Our target was a biotin/lipoyl attachment domain-containing protein from Actinomycetes, or possibly a single domain of it. The site was a surface of strands and adjoining loops, where hydrophobic side chains lay alongside acidic ones.

The target had this sequence: MRHEVVAELPGNIWKIEVEPGARVEPGHCLLVMETMKMEIPVHAETAALVAEVRVAPGDQVAAGDVLVVLAP

The binder, a nanobody of 113 residues, began as this: DVQLVESGGGLVQPGGSLRLSCAASESIAGIRYLAWYRQGPGEQRELVAVIAKIGVTTYADSVKGRFTISRDNAKNMVYLLMSNLRPEDTAVYYCNRLNGGPWGQGTQVTVSS

Co-folded model of the target and the binder:
């Protein structure tokens, strides 16, 4: 089943670590956000295929914004 | 809303250690990010350490190598092990979700020679 990885806090997208079509495992870094002077990696929690990357480096996001869409 | 109650603060000398505890009212196993924050005198509250559900930890530069965040999902506890404490670590420390709800009372840490 598809699911959306969303931002937990407002922040900036520092870098993207995956591309659409990539296979990821639990613990695989999808992207890094910068918030409150910290660089916070966002990881996959399940094995999945990266279906979409909805953000790019430099983007500013709000809490709840979709970052990555994963498919089984 | 999960309630988080901080404890373990105190007065310590520079170079000392403390372990802060955070007891949760509900299961924390499903909470994606848990964090410690601190607020020094006359300062804004700042993020200190984050622990992801999958166990990955992230730290503010000011505490890297000295502080260790951990979570014990079975006990519904979050911990902050602080070592090599400095006077600038003096603050009220708070535990919360990364995009959290109401703040607790916090626990005071005072580092003074």
């Amino acid at each position: 089943m598809r699911h959306e990885v969303v931002a937990e806090l407002p922040g900036n997208i520092w870098k993207i670590e995956v591309e659409p079509g990539a296979r990821v495992e639990p613990g695989h870094c999808l992207l890094v956000m910068e918030t409150m002077k910290m660089e916070i990696p966002v990881h996959a929690e399940t094995a999945a295929l990266v279906a979409e990357v909805r953000v790019a480096p430099g983007d500013q996001v709000a809490a709840g914004d979709v970052l990555v869409v994963l498919a089984p | 809303d999960v309630q988080l109650v901080e404890s373990g603060g105190g007065l310590v000398q520079p170079g000392g250690s403390l372990r802060l505890s955070c007891a949760a009212s509900e299961s924390i196993a499903g909470i994606r990010y848990l964090a410690w924050y601190r607020q020094g005198p006359g300062e804004q509250r700042e993020l200190v350490a984050v622990i992801a559900k999958i166990g990955v930890t992230t730290y503010a530069d000011s505490v890297k190598g000295r502080f260790t965040i951990s979570r014990d999902n079975a006990k519904n506890m979050v911990y902050l092990l602080m070592s090599n404490l400095r006077p600038e670590d003096t603050a009220v420390y708070y535990c919360n979700r990364l995009n959290g709800g109401p703040w607790g009372q916090g626990t005071q840490v005072t580092v003074s020679s």

All the structures and binding outcomes you will meet came from computation, and none was measured. I number each chain sequentially, without any antibody numbering scheme.

At the center of the site ran the target's strand from M38 to H43, with E8, L9, M36 and E45 in loops around it. In the starting model, R32 and Y33 of the binder's CDR1 lay against target E8, while R32 and the CDR2 residue K53 formed salt bridges with target E45. Also in CDR2, I54 and V56 rested on target H43. The target's M36 and M38 were covered by T58 of CDR2 and the framework residues Y37, L47 and A60. From CDR3, L98 and N99 met the target's E8 and L9 loop. Each trial mutated the best design so far, which I call the incumbent.

We began in CDR2 with V56N, and with it in place the binder was predicted to match the incumbent. Valine had leaned on target H43, and asparagine did the same. An amide of similar size could apparently stand in for a hydrocarbon beside this partly polar ring. The starting design stayed on.

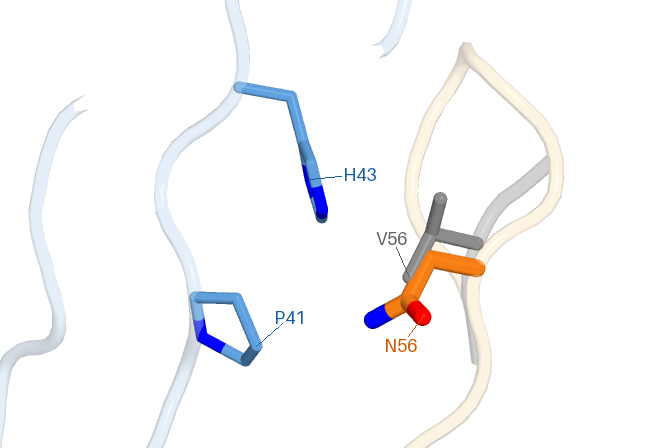
V56N is shown near target P41 and H43, with the old side chain in gray, the new one in orange and target residues in blue. In every panel, a dashed line is a polar contact in that particular model; the discussion ignores those that don't recur across predictions.

Once the binder acquired R32F/Y33V in CDR1, the complex was expected to be less stable. Arginine had paired with target E45, and both original residues had touched target E8. The mutant could not be placed reliably, so I have no new contacts to offer. It gave up a charge at one position and a ring at the next, and this trial alone could not separate them.

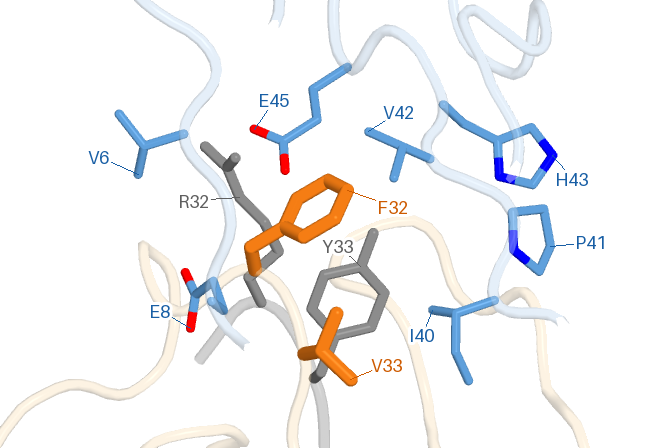
R32F/Y33V is shown with target E8, I40, V42 and E45.

Relative to the incumbent, L98T in CDR3 seemed to leave predicted complex formation unaffected. Leucine's hydrophobic contact with target L9 gave way to a hydrogen bond from threonine to the backbone of target E8. Binder N99 also gained a bond between its own backbone and that of E8, and binder Y33 reached target I40. These gains may simply have offset the lost packing.

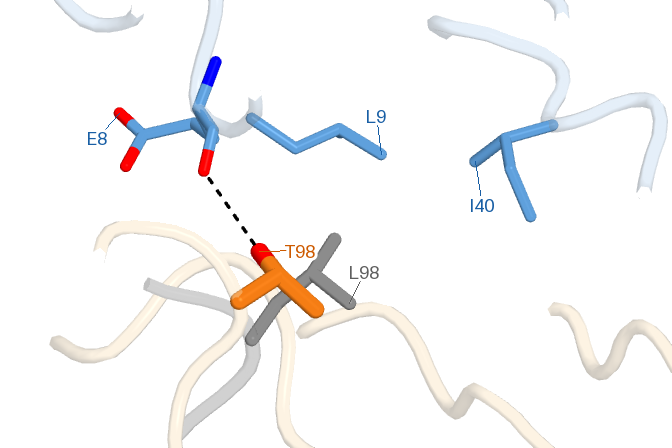
L98T appears beside target E8, L9 and I40.

With Y33F/L98N in place, the target was engaged about as well as by the incumbent, according to the prediction. Without its hydroxyl, the CDR1 ring moved from target E8 to the hydrophobic I40 and V42, natural partners for phenylalanine. In CDR3, asparagine only grazed target E8 and L9, where leucine had rested on L9. Binder K53 also added packing against target E45. A gain and a loss might have cancelled, and neither mutation was kept.

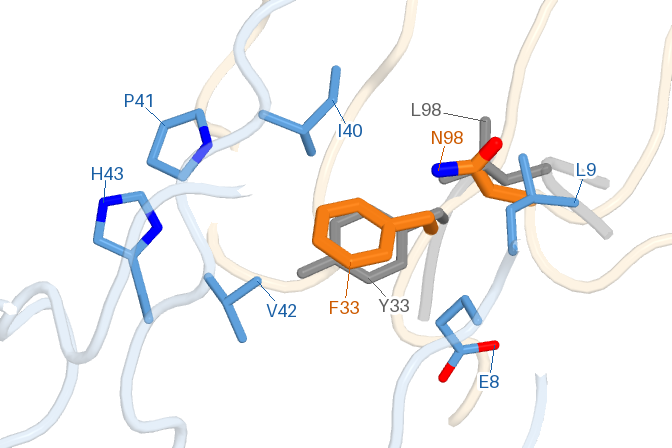
Y33F/L98N is drawn with target E8, L9, I40 and V42.

When Y33I was present, the binder's hold on the target was predicted to loosen. Tyrosine had lain against target E8, whereas the isoleucine variant yielded no trustworthy arrangement. Taken with the earlier valine, this suggested that a branched aliphatic side chain was a poor substitute for a flat ring here.

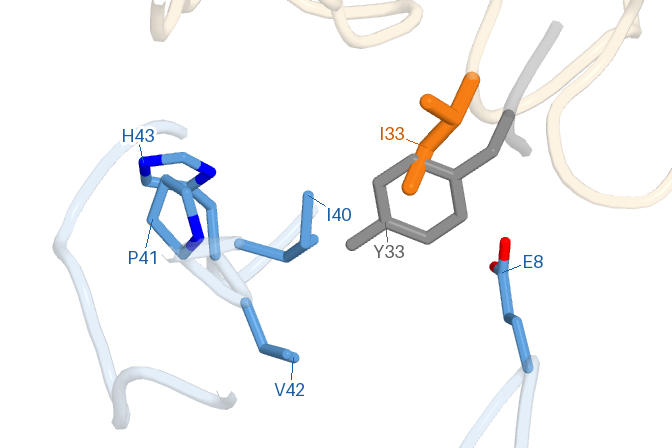
Y33I is seen near target E8, I40 and V42.

Carrying R32K, the binder performed on a par with the incumbent in the calculation. Arginine had touched target E8 and E45 and formed its salt bridge with E45. Lysine kept the positive charge but paired it with E8, and one glutamate appeared to serve as well as the other.

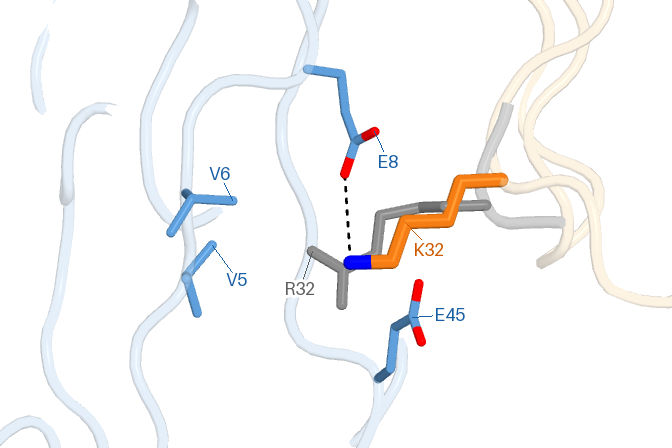
R32K is shown with target E8 and E45.

Given R32P, the modelled complex was about as stable as before. Proline still touched target E8, and binder V50 picked up a contact with target M38, but this position's salt bridge to target E45 was gone. Exposed ion pairs often contribute little because water competes for both charges, and that may have applied here.

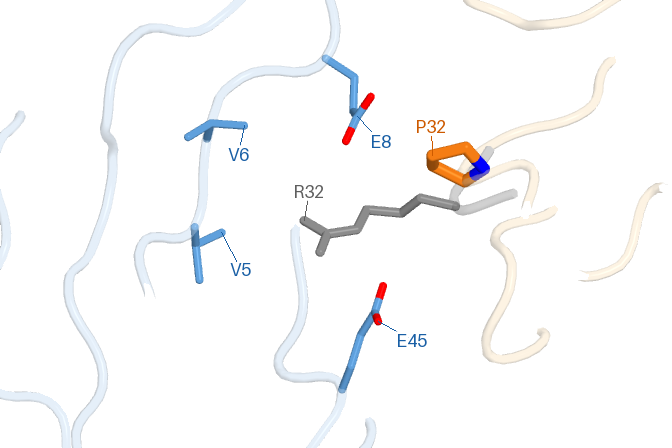
R32P appears near target V5, V6, E8 and E45.

Compared with the incumbent, R32L appeared to make little difference to computed complex formation. Leucine lay against target E8, as arginine had, but did not engage target E45. Again, a neutral side chain seemed sufficient at this CDR1 position.

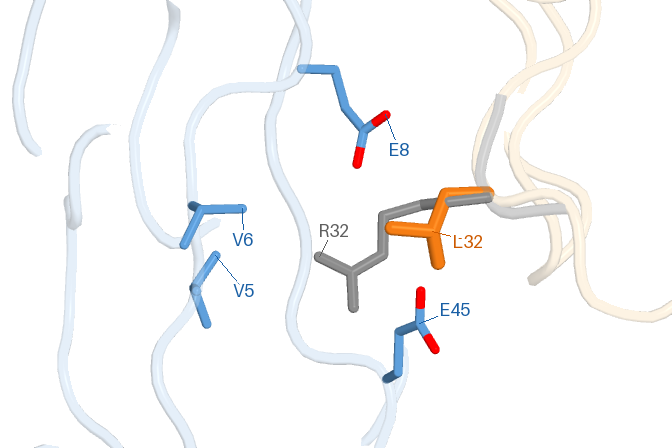
R32L is drawn alongside target E8 and E45.

With T58S/G101S, predicted engagement of the target was level with the incumbent's. In CDR2, threonine had rested on target M38, while the smaller serine hydrogen-bonded to the backbone of target E39. Elsewhere, binder Y33 gained contact with target I40, and binder V50 with target M38, perhaps making up for the missing methyl group. Position 101 in CDR3 had no lasting contact with the target as either residue.

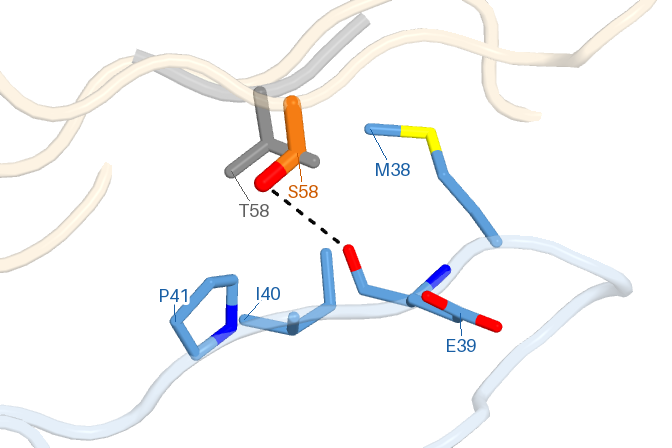
T58S is shown beside target M38, E39, I40 and P41.

With N99V present in CDR3, the binder's grip was expected to stay much the same. Asparagine had touched target E8 and L9 and hydrogen-bonded to the E8 backbone. Valine kept only the packing against E8, so that hydrogen bond seemed dispensable.

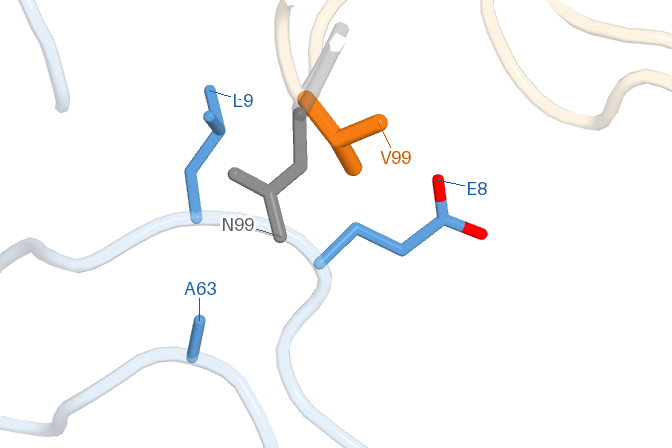
N99V is seen with target E8, L9 and A63.

Bearing R32V, the binder was computed to be roughly the incumbent's equal. The short valine scarcely reached target E8 and E45, arginine's former partners, while binder Y33 gained contact with target I40. Such tolerance at position 32 made Y33V the likelier cause of the R32F/Y33V setback, although phenylalanine was never tried there alone. The incumbent was still the starting design.

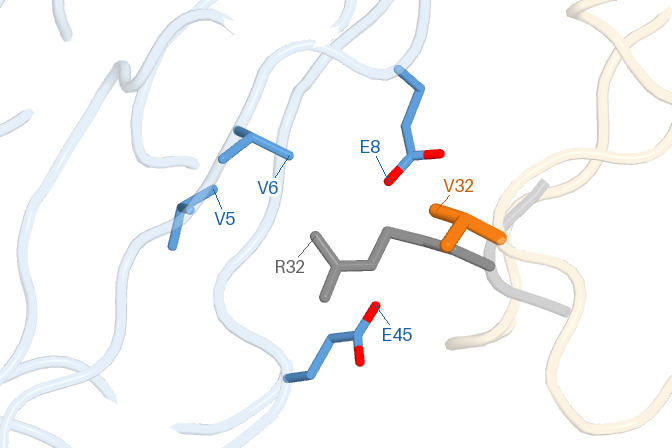
R32V appears with target V5, V6, E8 and E45.

When the binder took on Y33F/K53N, the complex was predicted to be more stable, and this design became the incumbent. Where tyrosine had met only target E8, phenylalanine also lay on I40 and V42. In CDR2, asparagine gave up lysine's salt bridge and merely brushed target E45. Binder R32 lost its contact with target E8, and binder Y37 its contact with target M36. Burying a nonpolar ring against the strand was a plausible source of the gain. But Y33F had brought no improvement alongside L98N, and neither mutation was tested alone, so the credit belonged to the pair.

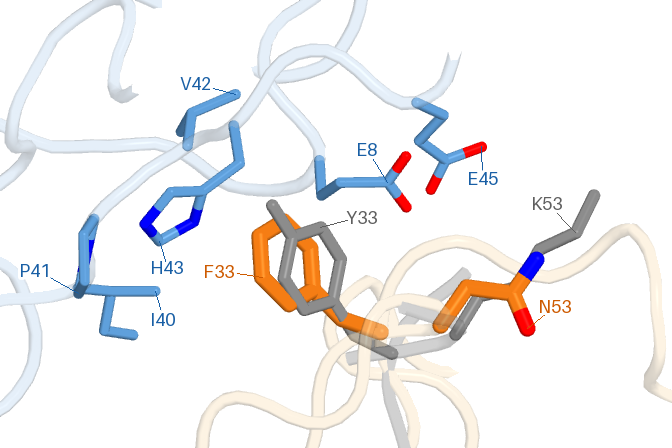
Y33F/K53N is drawn with target E8, I40, V42 and E45.

Against this new incumbent, F33Y/V56I seemed to disfavor complex formation in the model, and it was dropped. The restored tyrosine touched only target E8, abandoning I40 and V42. Isoleucine in CDR2 kept valine's contact with target H43 and added G27. The result fitted the idea that a hydroxyl kept the ring off the hydrophobic patch, though V56I could have contributed.

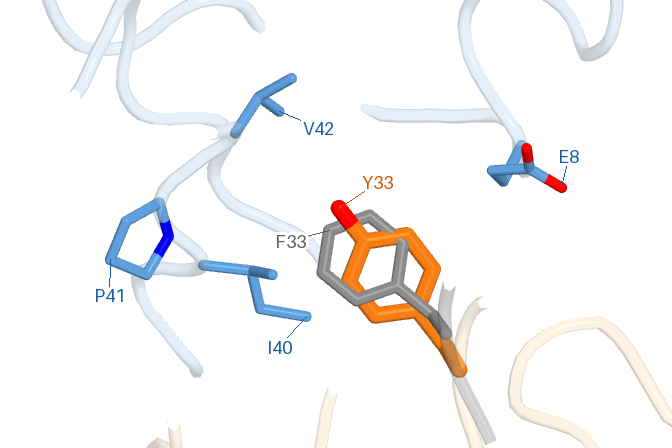
F33Y is shown near target E8, I40, P41 and V42.

With R32Q/I54H in place, the target was predicted to be engaged far worse than by the incumbent. Binder R32 had been forming its salt bridge with target E45 and a hydrogen bond to the backbone of target H43, while binder I54 lay against both residues. No dependable pose emerged for the mutant. The earlier tolerance at position 32 cast suspicion on the polar histidine ring at 54, but arginine's contacts had shifted since then, and it might have come to matter more.

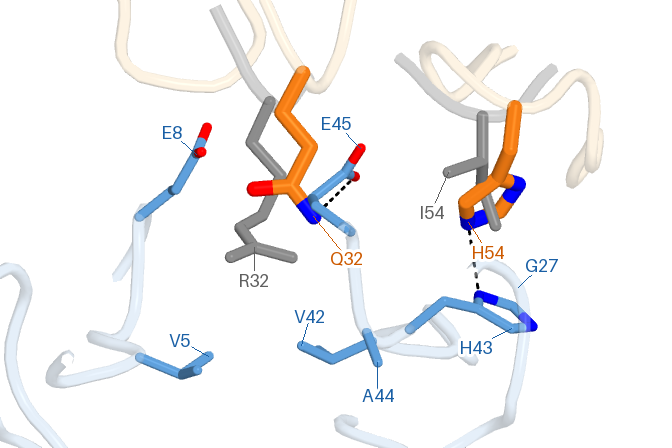
R32Q/I54H appears with target E8, V42, H43 and E45.

Provided N99K was present, the binder's hold was predicted to tighten greatly, and the mutation was carried forward. Lysine lay against target E8 just as asparagine had, and binder Y37 regained target M36. A positive charge in CDR3 beside a glutamate offered a reasonable explanation, consistent with neutral valine having made no difference earlier. Still, no salt bridge appeared, and the contacts alone did not account for so large a gain.

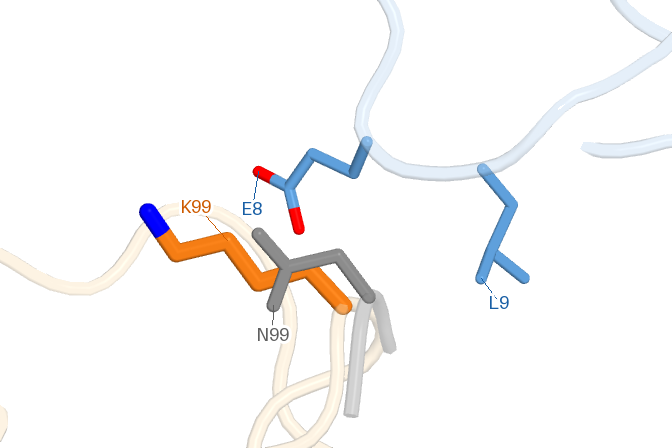
N99K is drawn beside target E8 and L9.

With V50E/I54D in CDR2, the binder fell far short of the incumbent in the prediction. Valine had sat just within reach of target M38 and I40, and isoleucine had covered target H43 and E45. The mutant had no reliable placement. One new carboxylate may have been stranded beside hydrophobic residues, and the other repelled by target E45, but their effects could not be told apart.

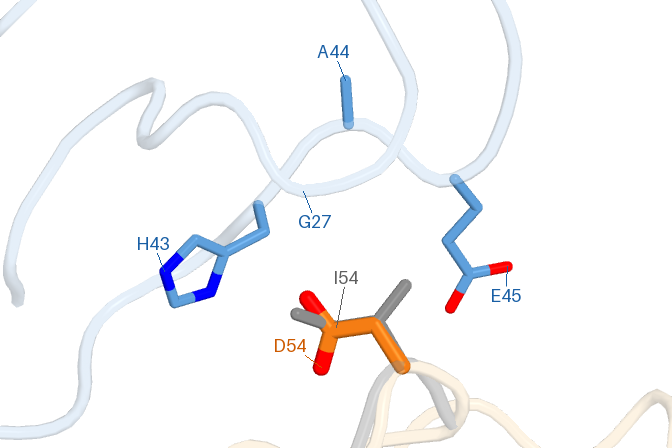
I54D, with the variant laid onto the earlier design's pose, is shown near target G27, H43, A44 and E45.

After the binder acquired T57P, the complex was expected to be more stable, and this became the incumbent. Neither threonine nor proline made sustained contact with the target, so contacts did not explain the result. Proline restricts the backbone, and it might have steadied CDR2 between binder V56 and T58, which both touched the target.

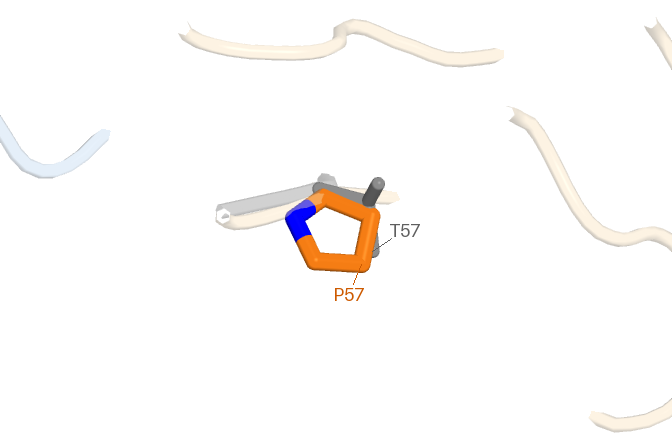
T57P is shown with no target residue close enough to be drawn.

Relative to that design, T58L seemed to weigh heavily against predicted complex formation, so threonine stayed. Both side chains rested on target M38 and I40, and the unchanged partners gave no explanation. Since the smaller serine had been tolerated in an earlier pair, I suspected that leucine was too bulky for the space, however suitable its hydrophobic chemistry looked.

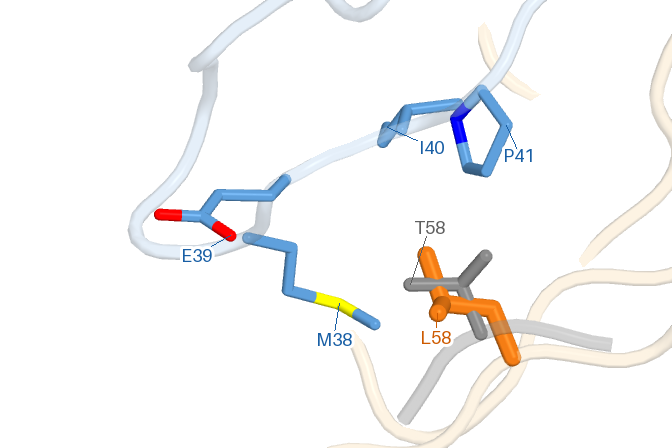
T58L appears beside target M38, E39, I40 and P41.

With F33W in place, modelled engagement of the target was worse than the incumbent's, and phenylalanine was retained. Tryptophan touched the same target residues, E8, I40 and V42. Its larger double ring may have fitted them less comfortably, although the contacts themselves did not show why.

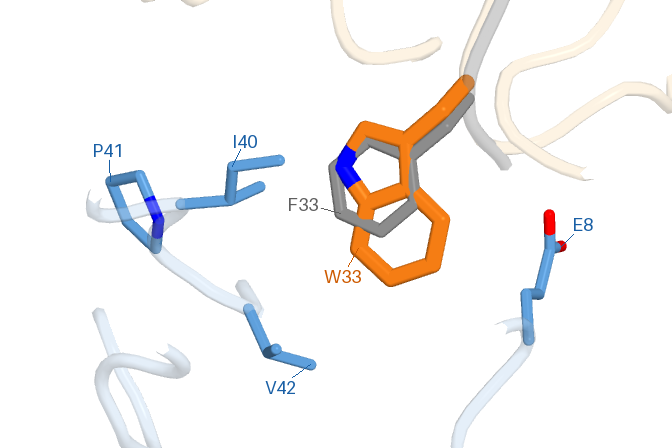
F33W is drawn with target E8, I40, P41 and V42.

The best design overall therefore carried Y33F/K53N/T57P/N99K. It was predicted to bind far better than the starting nanobody, and its interface was modelled with confidence.

Its sequence was this: DVQLVESGGGLVQPGGSLRLSCAASESIAGIRFLAWYRQGPGEQRELVAVIANIGVPTYADSVKGRFTISRDNAKNMVYLLMSNLRPEDTAVYYCNRLKGGPWGQGTQVTVSS

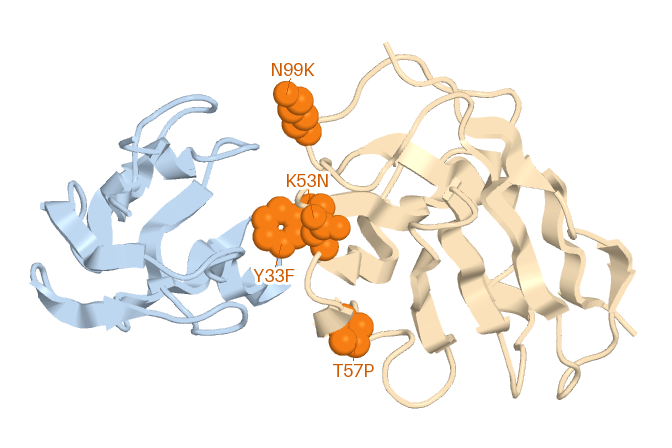
The whole final complex is shown with the target in pale blue, the binder in pale orange and the side chains that differ from the start as orange spheres.

So what did this target want from a binder? The predictions favored phenylalanine at binder position 33, lying across target E8, I40 and V42, with asparagine at 53 as its accompanying mutation. They strongly favored lysine at binder 99, beside target E8. In CDR2 they favored proline at 57, away from the contact surface, and a small side chain such as threonine at 58, against target M38 and I40. They also supported keeping the hydrophobic binder I54 over target H43 and E45, although it was only ever changed in pairs.

The rest of the modelled interface came from framework Y37 and L47 on the target's methionines, and from binder R32, V56 and L98. Those last positions accepted substitutions in the starting design without predicted gain or loss, even when a salt bridge disappeared. What the predictions advised against was a branched aliphatic residue or tryptophan at binder 33, leucine's bulk at 58, the R32Q/I54H combination, and a pair of acids at 50 and 54 facing this hydrophobic, acidic surface.